# Mutations at the interface of an antibody Fv with a KTSC domain-containing protein

The target was a KTSC domain-containing protein, or possibly one domain of it. The site comprised several strands, adjoining aspartate-rich loops and one helical residue. No binding was measured, and every structure and effect described here is a prediction.

Target sequence: MEDFGITLSINSRLIEATVHPHIEGETTYYDVTTDDFSISIYKETMYTWAAMDDAGFSAEEIQTIGEQLNDY

Starting Fv: VH: EVQLVESGGGLVQPGRSLRLSCTASGFPFDMARIDWVRQAPGKGLEWVAEIGNQFNGYHTEYAESVKGRFTISRDDSKSIVYLQMNSLRTEDTALYYCTRMVFRRHKGIKYKLLAVWGKGTTVTVSS VL: DIQMTQSPSSVSASVGDRVTITCRASQSIGTKLNWYQQKPGKAPKLLIYKASILHSGVPSRFSGSGSGTDFTLTISSLQPEDFASYFCQQENQYPLTFGGGTKVEME

The two are predicted to dock like this:
């Protein structure tokens, strides 16, 4: 799967990130990397996002980041 | 323009204290991780301390040689990182750099690199 | 702590020469090794991360290789601006540690 760029909104800041999607078993993981953090997240259900590697973000923050990926 | 500017160096006697400042601009400071690295005259580089951001609870790490004597802290509203240096010794004499740590990820593995460096501030500890 | 040992401590070379610098870790660090350049009177500058990936703006005459414990930095054709000190640094675990440095100087 190809990497893509995205502009994320985090704490009312626009942040450029690179997203690397990869499949492990039946789950697609999204590695979201910026200069300042790198997380690995996946859709836990049709409506919820969870993290394999949350880099200290709360569950609510992970959900908000994941929802921005839905638009891509 | 990304910048880090250190200040607060000087000449102090052993046993005294000094506080260094690192002022940052040109990037989202409140999300950055900041390190201090020092270089004794004519010597190599020595990592000193790191402070994380709000998302990792402002986690700190210290070199063993400074643990218990140095404290790294930050004020995100002013975009400043501090290094409080107590009980200074002659072996603390060095040029002190602040640096911005940057993350990269390749095939699921995180890599850390010190991508941006200030010009440094000189600390001399002498009788 | 992971000790990083660089060799040689210095090398005399001429413009156009191929220069190879080695770095050895006291235990395996995978590919979690960075290289920095420091010119006299200047701050260090990142050259390479992940043992072999060039940082943005670094000329292609620089290359890095290795994994585990043994790593090399190579300058394929030395330029006048490459006379400097070079440091390896592991980021596998805290404390972060640097090699002792290698000074590349004009013959």
């Amino acid at each position: 799967m190809e990497d893509f760029g995205i502009t994320l909104s985090i704490n009312s800041r626009l942040i450029e990130a690179t997203v690397h999607p990869h499949i492990e078993g039946e789950t697609t993981y999204y590695d979201v990397t910026t200069d300042d953090f790198s997380i690995s997240i996946y859709k836990e259900t049709m409506y919820t996002w969870a993290a394999m590697d949350d880099a200290g973000f709360s569950a609510e923050e992970i959900q908000t980041i994941g929802e921005q990926l839905n638009d891509y | 323009e990304v910048q880090l500017v250190e200040s607060g160096g000087g000449l102090v006697q052993p046993g005294r204290s000094l506080r260094l400042s690192c002022t940052a601009s040109g990037f989202p400071f409140d999300m950055a991780r900041i390190d201090w690295v020092r270089q004794a005259p004519g010597k190599g580089l020595e990592w000193v301390a790191e402070i994380g951001n709000q998302f990792n609870g402002y986690h700190t790490e210290y070199a063993e040689s400074v643990k218990g004597r140095f404290t790294i802290s930050r004020d995100d509203s002013k975009s400043i990182v501090y290094l409080q240096m107590n009980s200074l010794r002659t072996e603390d004499t060095a040029l002190y750099y602040c640096t911005r740590m940057v993350f990269r990820r390749h095939k699921g593995i995180k890599y850390k690199l010190l991508a941006v460096w200030g010009k440094g501030t000189t600390v001399t500890v002498s009788s | 702590d992971i000790q990083m040992t660089q060799s040689p401590s210095s090398v005399s070379a001429s413009v156009g020469d191929r220069v190879t610098i080695t770095c050895r870790a006291s235990q395996s660090i995978g590919t979690k090794l960075n290289w920095y350049q420091q010119k006299p009177g200047k701050a260090p500058k990142l050259l390479i991360y992940k043992a072999s990936i060039l940082h943005s703006g670094v000329p292609s005459r620089f290359s890095g290789s290795g994994s585990g414990t043994d790593f090399t930095l190579t300058i394929s054709s030395l330029q006048p601006e490459d006379f400097a000190s070079y440091f390896c640094q592991q980021e596998n675990q805290y404390p972060l540690t640097f090699g002792g440095g290698t000074k590349v100087e004009m013959e």

Residues are numbered sequentially along each chain, and antibody residues are marked VH or VL. In the starting model, CDR-H1 lay against target Arg13, Ile15, Asp36 and Phe37, and CDR-H2 against Phe57 and Glu61. CDR-H3 formed salt bridges with target Asp35, Asp36 and Asp53. Each step was built on and compared with the baseline, the best design up to that point.

## CDR-H1 and CDR-H3 at the acidic loops

Step 1 combined VH Arg33Phe and Met101Leu. The arginine had no stable target contact, and the methionine only grazed target Asp35 and Asp36. Predicted binding was much stronger, and both mutations entered the baseline. VH Phe33 lightly touched target Asp36 and VH Leu101 brushed Asp35, while VH Lys110 lost a hydrogen bond to the target Ser38 backbone. These contacts did not explain the gain, and neither mutation was tested alone.

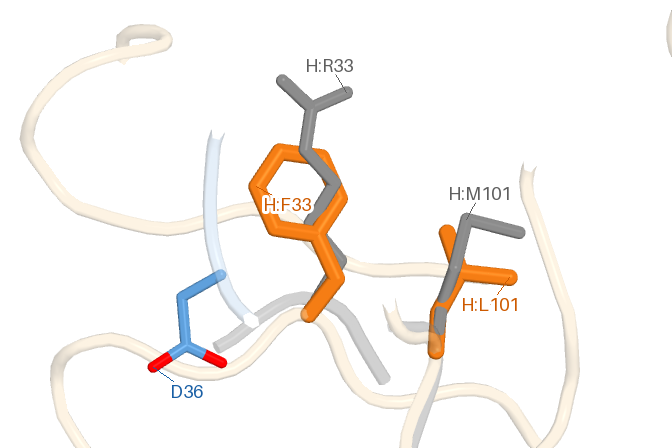
VH Arg33Phe and Met101Leu near target Asp36, with old side chains in gray, new ones in orange and target residues in blue. Only one of the repeated predictions is pictured each time, with dashes for its possible hydrogen bonds; the discussion ignores those that don't recur across predictions.

Step 2 introduced VH Ala32Gly and Arg104Lys. The alanine had marginal contact with target Asp36, and the arginine formed a salt bridge with Asp35. The pair weakened predicted binding. VH Gly32 kept the marginal contact, but VH Lys104 only skimmed target Thr33 and Asp35. Lysine may have lacked the reach and geometry of arginine's guanidinium group, although glycine could also have loosened CDR-H1.

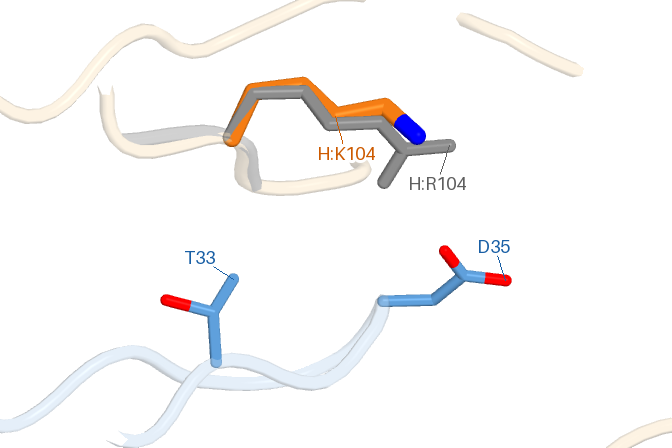
VH Arg104Lys beside target Thr33 and Asp35.

In step 3, VH Arg100Asn replaced a residue salt-bridged to target Asp35 and Asp36, and VH Lys110Asn replaced one that lay against target Ser38 and paired with Asp53. Predicted binding was much weaker. The Fv could not be placed reliably, so its new contacts were unknown. Removing two positive charges from this acidic interface was a plausible cause.

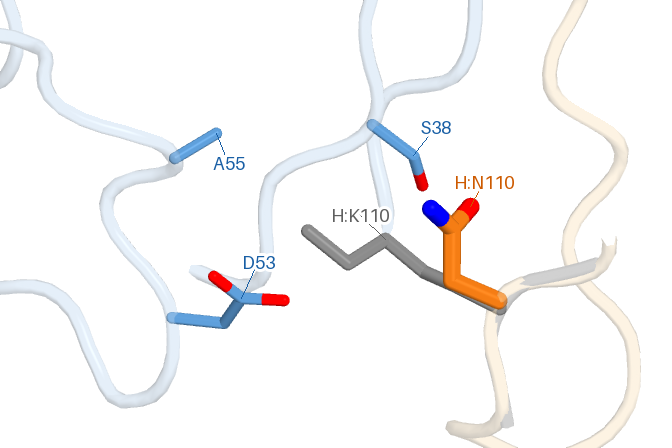
VH Lys110Asn, with the variant overlaid on the earlier design's pose, near target Ser38, Asp53 and Ala55.

Step 4 paired VH Phe103Tyr with Lys110His. The phenylalanine rested on target Asp36 and Phe37 and shared a backbone hydrogen bond with Asp35, while the lysine contacted target Ser38 and Asp53. Binding was predicted to be far weaker, and no dependable pose emerged. Histidine, shorter and mostly neutral, probably substituted poorly for lysine, but the added tyrosine hydroxyl may also have interfered.

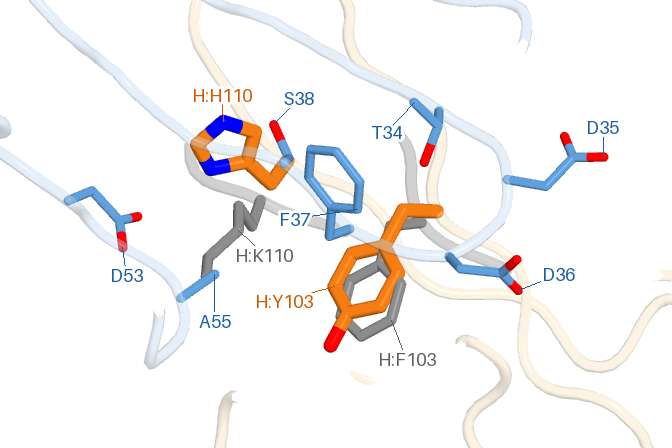
VH Phe103Tyr and Lys110His with target Asp35, Asp36, Phe37, Ser38 and Asp53.

## CDR-H2 and CDR-H1 around target Phe57 and Arg13

Step 5 tested VH Phe55Leu and Asn56Arg. The phenylalanine sat against target Ile10, Phe57 and Glu61, and the asparagine just reached Ala55. The result was much weaker predicted binding. VH Leu55 retained only target Phe57, and VH Arg56 still made little contact with Ala55. The smaller leucine may have left a partly hydrophobic patch underfilled, though the arginine's effect could not be separated.

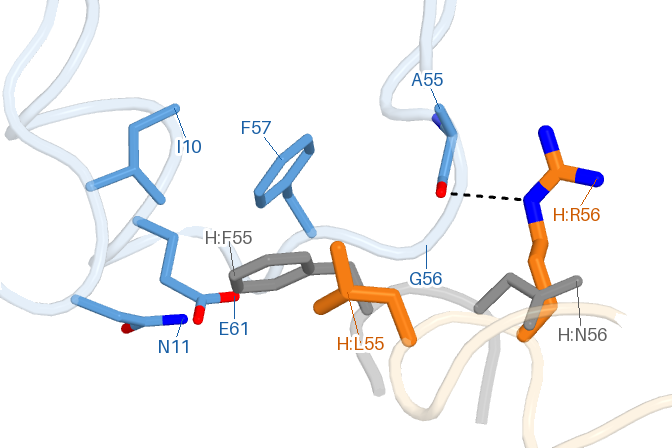
VH Phe55Leu and Asn56Arg near target Ile10, Ala55, Phe57 and Glu61.

Step 6 made the single mutation VH Asp30Trp, at a residue salt-bridged to target Arg13. Predicted binding became weaker. The tryptophan spread over target Ile10, Asn11, Arg13 and Ile15, but this broader contact apparently did not compensate for the lost charge pair.

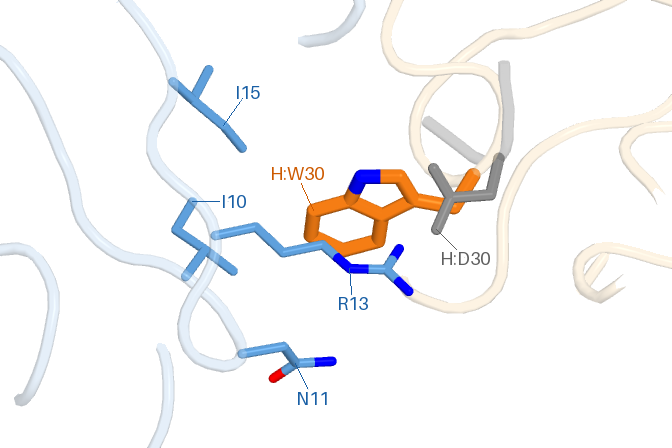
VH Asp30Trp with target Ile10, Asn11, Arg13 and Ile15.

Step 7, VH Gly57Arg, changed a residue with no persistent target contact. Binding was predicted to be stronger, and the mutation joined the baseline. The arginine formed a salt bridge with Glu61 in a target helix, while VH Arg105 stopped packing against target Ser38. The long, basic side chain probably helped by reaching a carboxylate that had lacked a charged partner on the antibody.

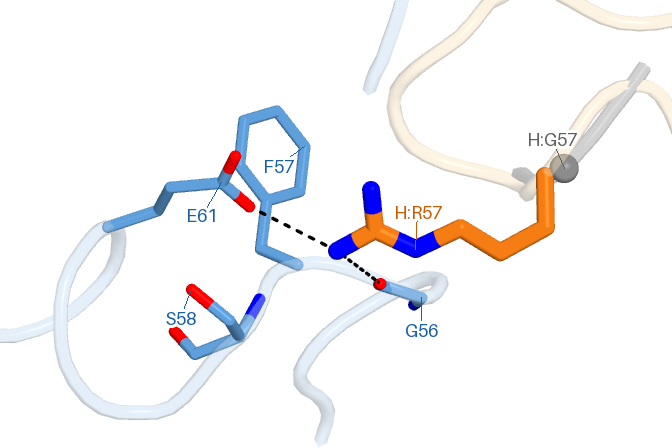
VH Gly57Arg beside target Gly56, Phe57, Ser58 and Glu61.

Step 8 combined VH Pro28Gln, Arg57Asp and Val102Ile. The proline lay against target Arg13, the arginine paired with Glu61, and the valine rested on Asp35. Predicted binding was far weaker. VH Gln28 hydrogen-bonded to the target Leu14 backbone, VH Ile102 kept the Asp35 contact, and VH Arg105 again packed against target Ser38. VH Asp57 had no stable contact. Reversing the charge near target Glu61 likely accounted for part of the loss.

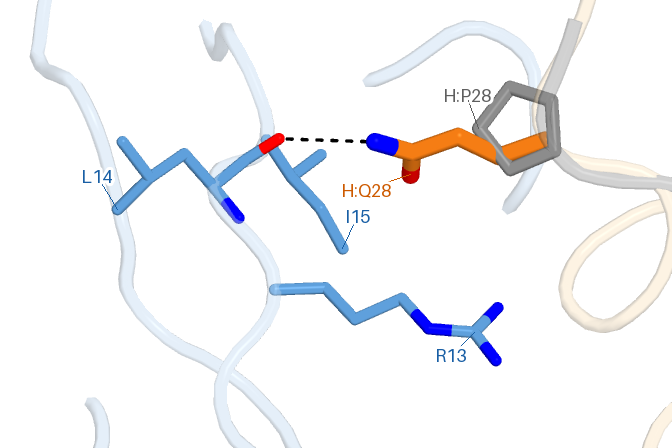
VH Pro28Gln near target Arg13, Leu14 and Ile15.

## The target Ser38 strand and neighboring surfaces

Step 9 introduced VH Asn56Met and Arg105Tyr. The asparagine grazed target Ala55 and Gly56. The arginine lay against target Asp31, hydrogen-bonded to the Ser38 backbone and side chain, and formed a salt bridge with Asp53. Predicted binding weakened sharply, and the complex could not be modelled with confidence. Tyrosine's inability to replace the charge pair was a likely factor, although the methionine was not tested separately.

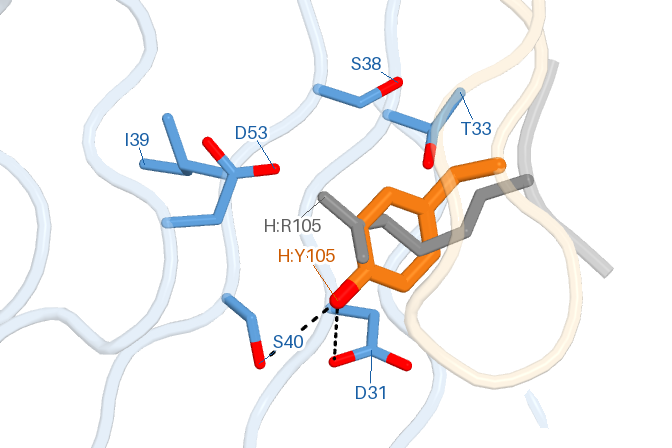
VH Arg105Tyr with target Asp31, Ser38 and Asp53.

Step 10 applied VH Asn56Phe, Arg57Gly and Val102Leu. The old residues respectively brushed target Ala55 and Gly56, paired with Glu61 and rested on Asp35. The variant was predicted to bind much more weakly. VH Phe56 packed against target Ala55, VH Leu102 against Asp35 and VH Arg105 against Ser38, but VH Gly57 made no lasting contact. Undoing the step 7 salt bridge probably contributed.

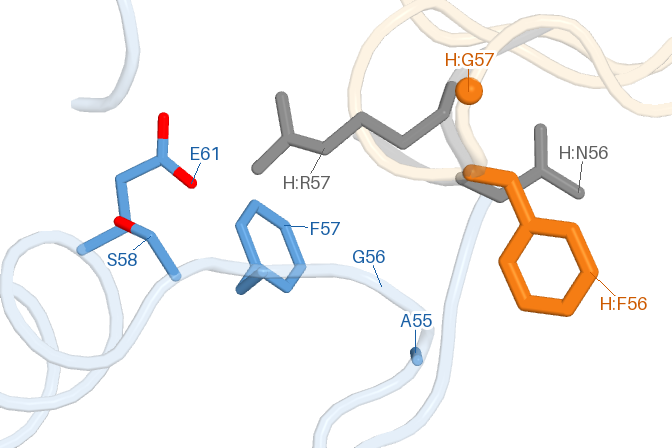
VH Asn56Phe and Arg57Gly near target Ala55, Gly56 and Glu61.

In step 11, VH Phe55Val alone replaced the ring that contacted target Ile10, Asn11, Phe57 and Glu61. Much weaker predicted binding followed. The valine reached only target Gly56 and Phe57, and VH Arg57 lost its salt bridge to Glu61, although VH Arg105 regained packing with target Ser38. This suggested that the large ring both covered the patch and helped position the nearby arginine.

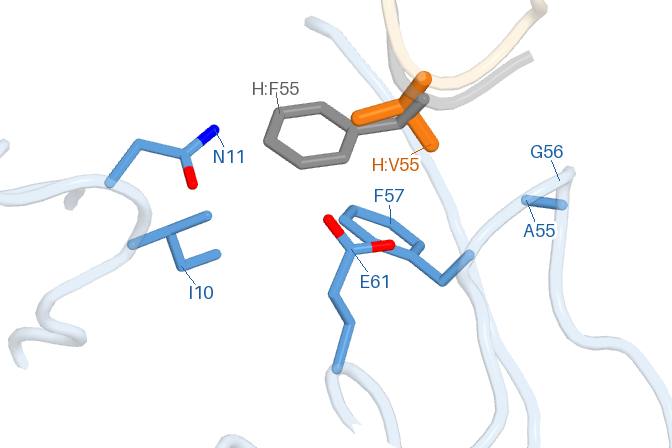
VH Phe55Val with target Ile10, Asn11, Gly56, Phe57 and Glu61.

Step 12 paired VH Arg104Gln and Arg105Leu. The first arginine was salt-bridged to target Asp35, and the second engaged Asp31, Ser38 and Asp53. Predicted binding was much weaker, with no trustworthy placement of the Fv. As in step 3, the loss of two CDR-H3 charges facing aspartates offered a likely explanation.

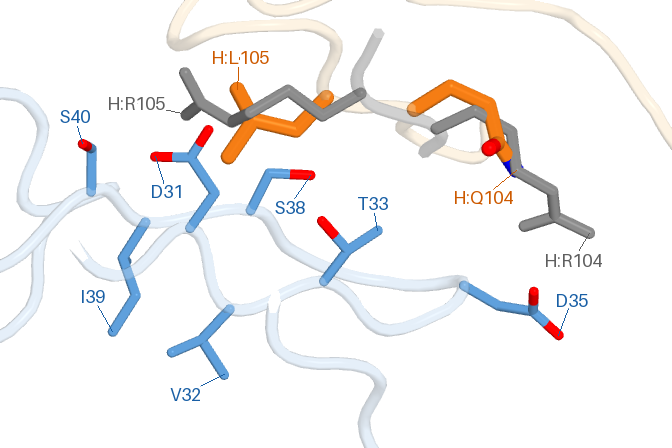
VH Arg104Gln and Arg105Leu near target Asp31, Thr33, Asp35 and Ser38.

Step 13 tested VH Asn56Lys and Arg57Gly, at residues that respectively skimmed target Ala55 and Gly56 and paired with Glu61. Together they greatly weakened predicted binding. VH Lys56 lay against target Ala55 and VH Arg105 regained packing with Ser38, but VH Gly57 had no stable contact. A positive charge one position earlier apparently could not stand in for the Glu61 salt bridge.

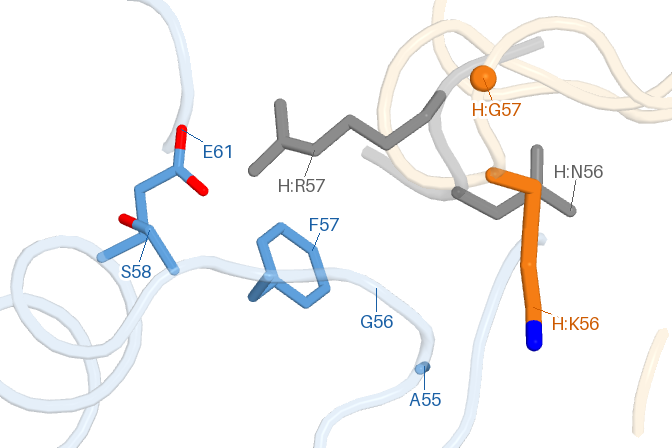
VH Asn56Lys and Arg57Gly beside target Ala55, Gly56 and Glu61.

## CDR-H1 and CDR-H2 around target Phe37

Step 14 combined VH Pro28Phe, VH Asn56Tyr and VL Ile53Thr. The proline contacted target Arg13, the asparagine grazed Ala55 and Gly56, and the isoleucine had no persistent target contact. Predicted binding was stronger, and all three mutations were carried forward.

VH Phe28 covered target Arg13 and Ile15. VH Tyr56 packed against target Phe37, Ala55 and Phe57 and hydrogen-bonded to the Ser38 backbone, whereas VH Arg105 lost its bond to that backbone. VH Asn53 gained a hydrogen bond to the target Asp36 backbone, VH Phe55 reached target Phe37, and VH Arg57 settled against target Gly56. VL Thr53 still made no stable contact. The added aromatic packing and the tyrosine's hydrogen bond plausibly helped, but no single mutation could be credited.

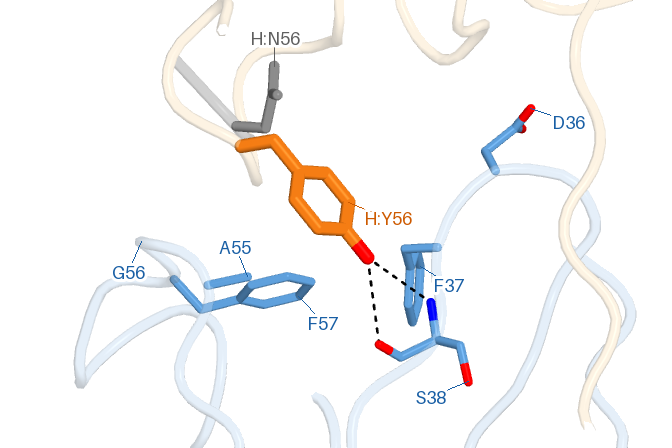
VH Asn56Tyr with target Phe37, Ser38, Ala55 and Phe57.

Step 15 introduced VH Ala32Arg and Phe55Thr. The alanine lightly touched target Asp36. The phenylalanine contacted target Ile10, Phe37, Phe57 and Glu61 and shared a backbone hydrogen bond with Phe57. Binding was predicted to be far weaker, and the pose was too uncertain to assign contacts. Loss of the ring was a probable cause, consistent with step 11, though the bulky arginine may also have crowded the interface.

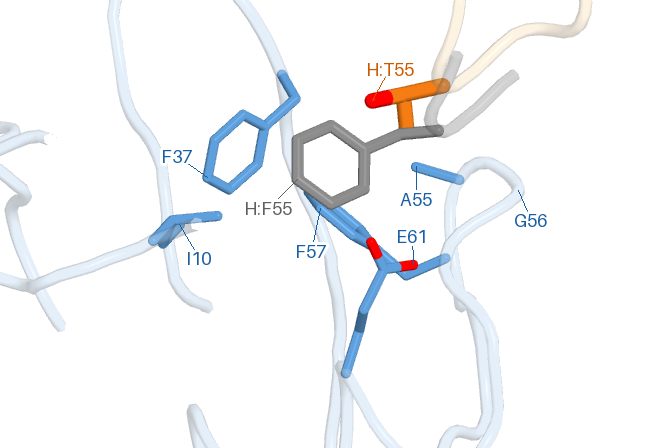
VH Phe55Thr near target Ile10, Phe37, Phe57 and Glu61.

## The interface as a whole

The best design came from step 14, and its predicted binding was much stronger than that of the starting Fv. It carried VH Pro28Phe, Arg33Phe, Asn56Tyr, Gly57Arg and Met101Leu, plus VL Ile53Thr, and its interface was modelled with confidence.

Final Fv: VH: EVQLVESGGGLVQPGRSLRLSCTASGFFFDMAFIDWVRQAPGKGLEWVAEIGNQFYRYHTEYAESVKGRFTISRDDSKSIVYLQMNSLRTEDTALYYCTRLVFRRHKGIKYKLLAVWGKGTTVTVSS VL: DIQMTQSPSSVSASVGDRVTITCRASQSIGTKLNWYQQKPGKAPKLLIYKASTLHSGVPSRFSGSGSGTDFTLTISSLQPEDFASYFCQQENQYPLTFGGGTKVEME

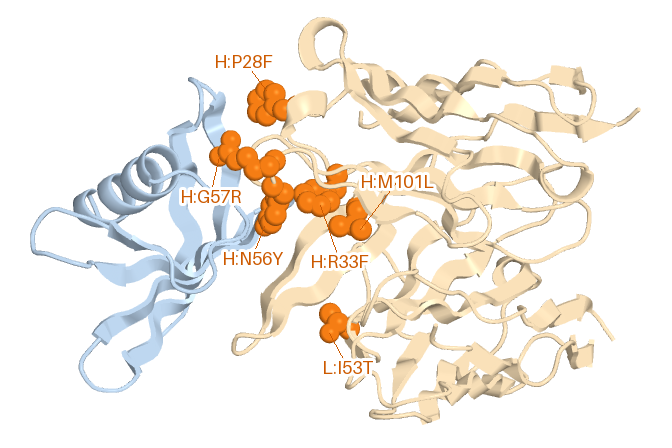
The whole final complex, with the target in pale blue, the Fv in pale orange and side chains that differ from the start as orange spheres.

The predictions favored an interface carried by VH. In CDR-H3, the long, basic Arg100, Arg104, Arg105 and Lys110 engaged target Asp31, Asp35, Asp36 and Asp53, while VH Phe103 lay along target Asp35 to Ser38. In CDR-H2, they favored a large aromatic residue at position 55 against target Ile10, Phe37 and Phe57, and arginine at 57 opposite target Glu61. In CDR-H1, aspartate at 30 suited target Arg13 better than tryptophan did. Aromatic residues at VH 28, 33 and 56 and leucine at VH 101 were supported only in combinations. The changes to avoid, on these predictions, were neutralizing the basic CDR-H3 contacts, shrinking VH Phe55, removing or reversing the charge at VH 57, and trading a salt bridge for bulk.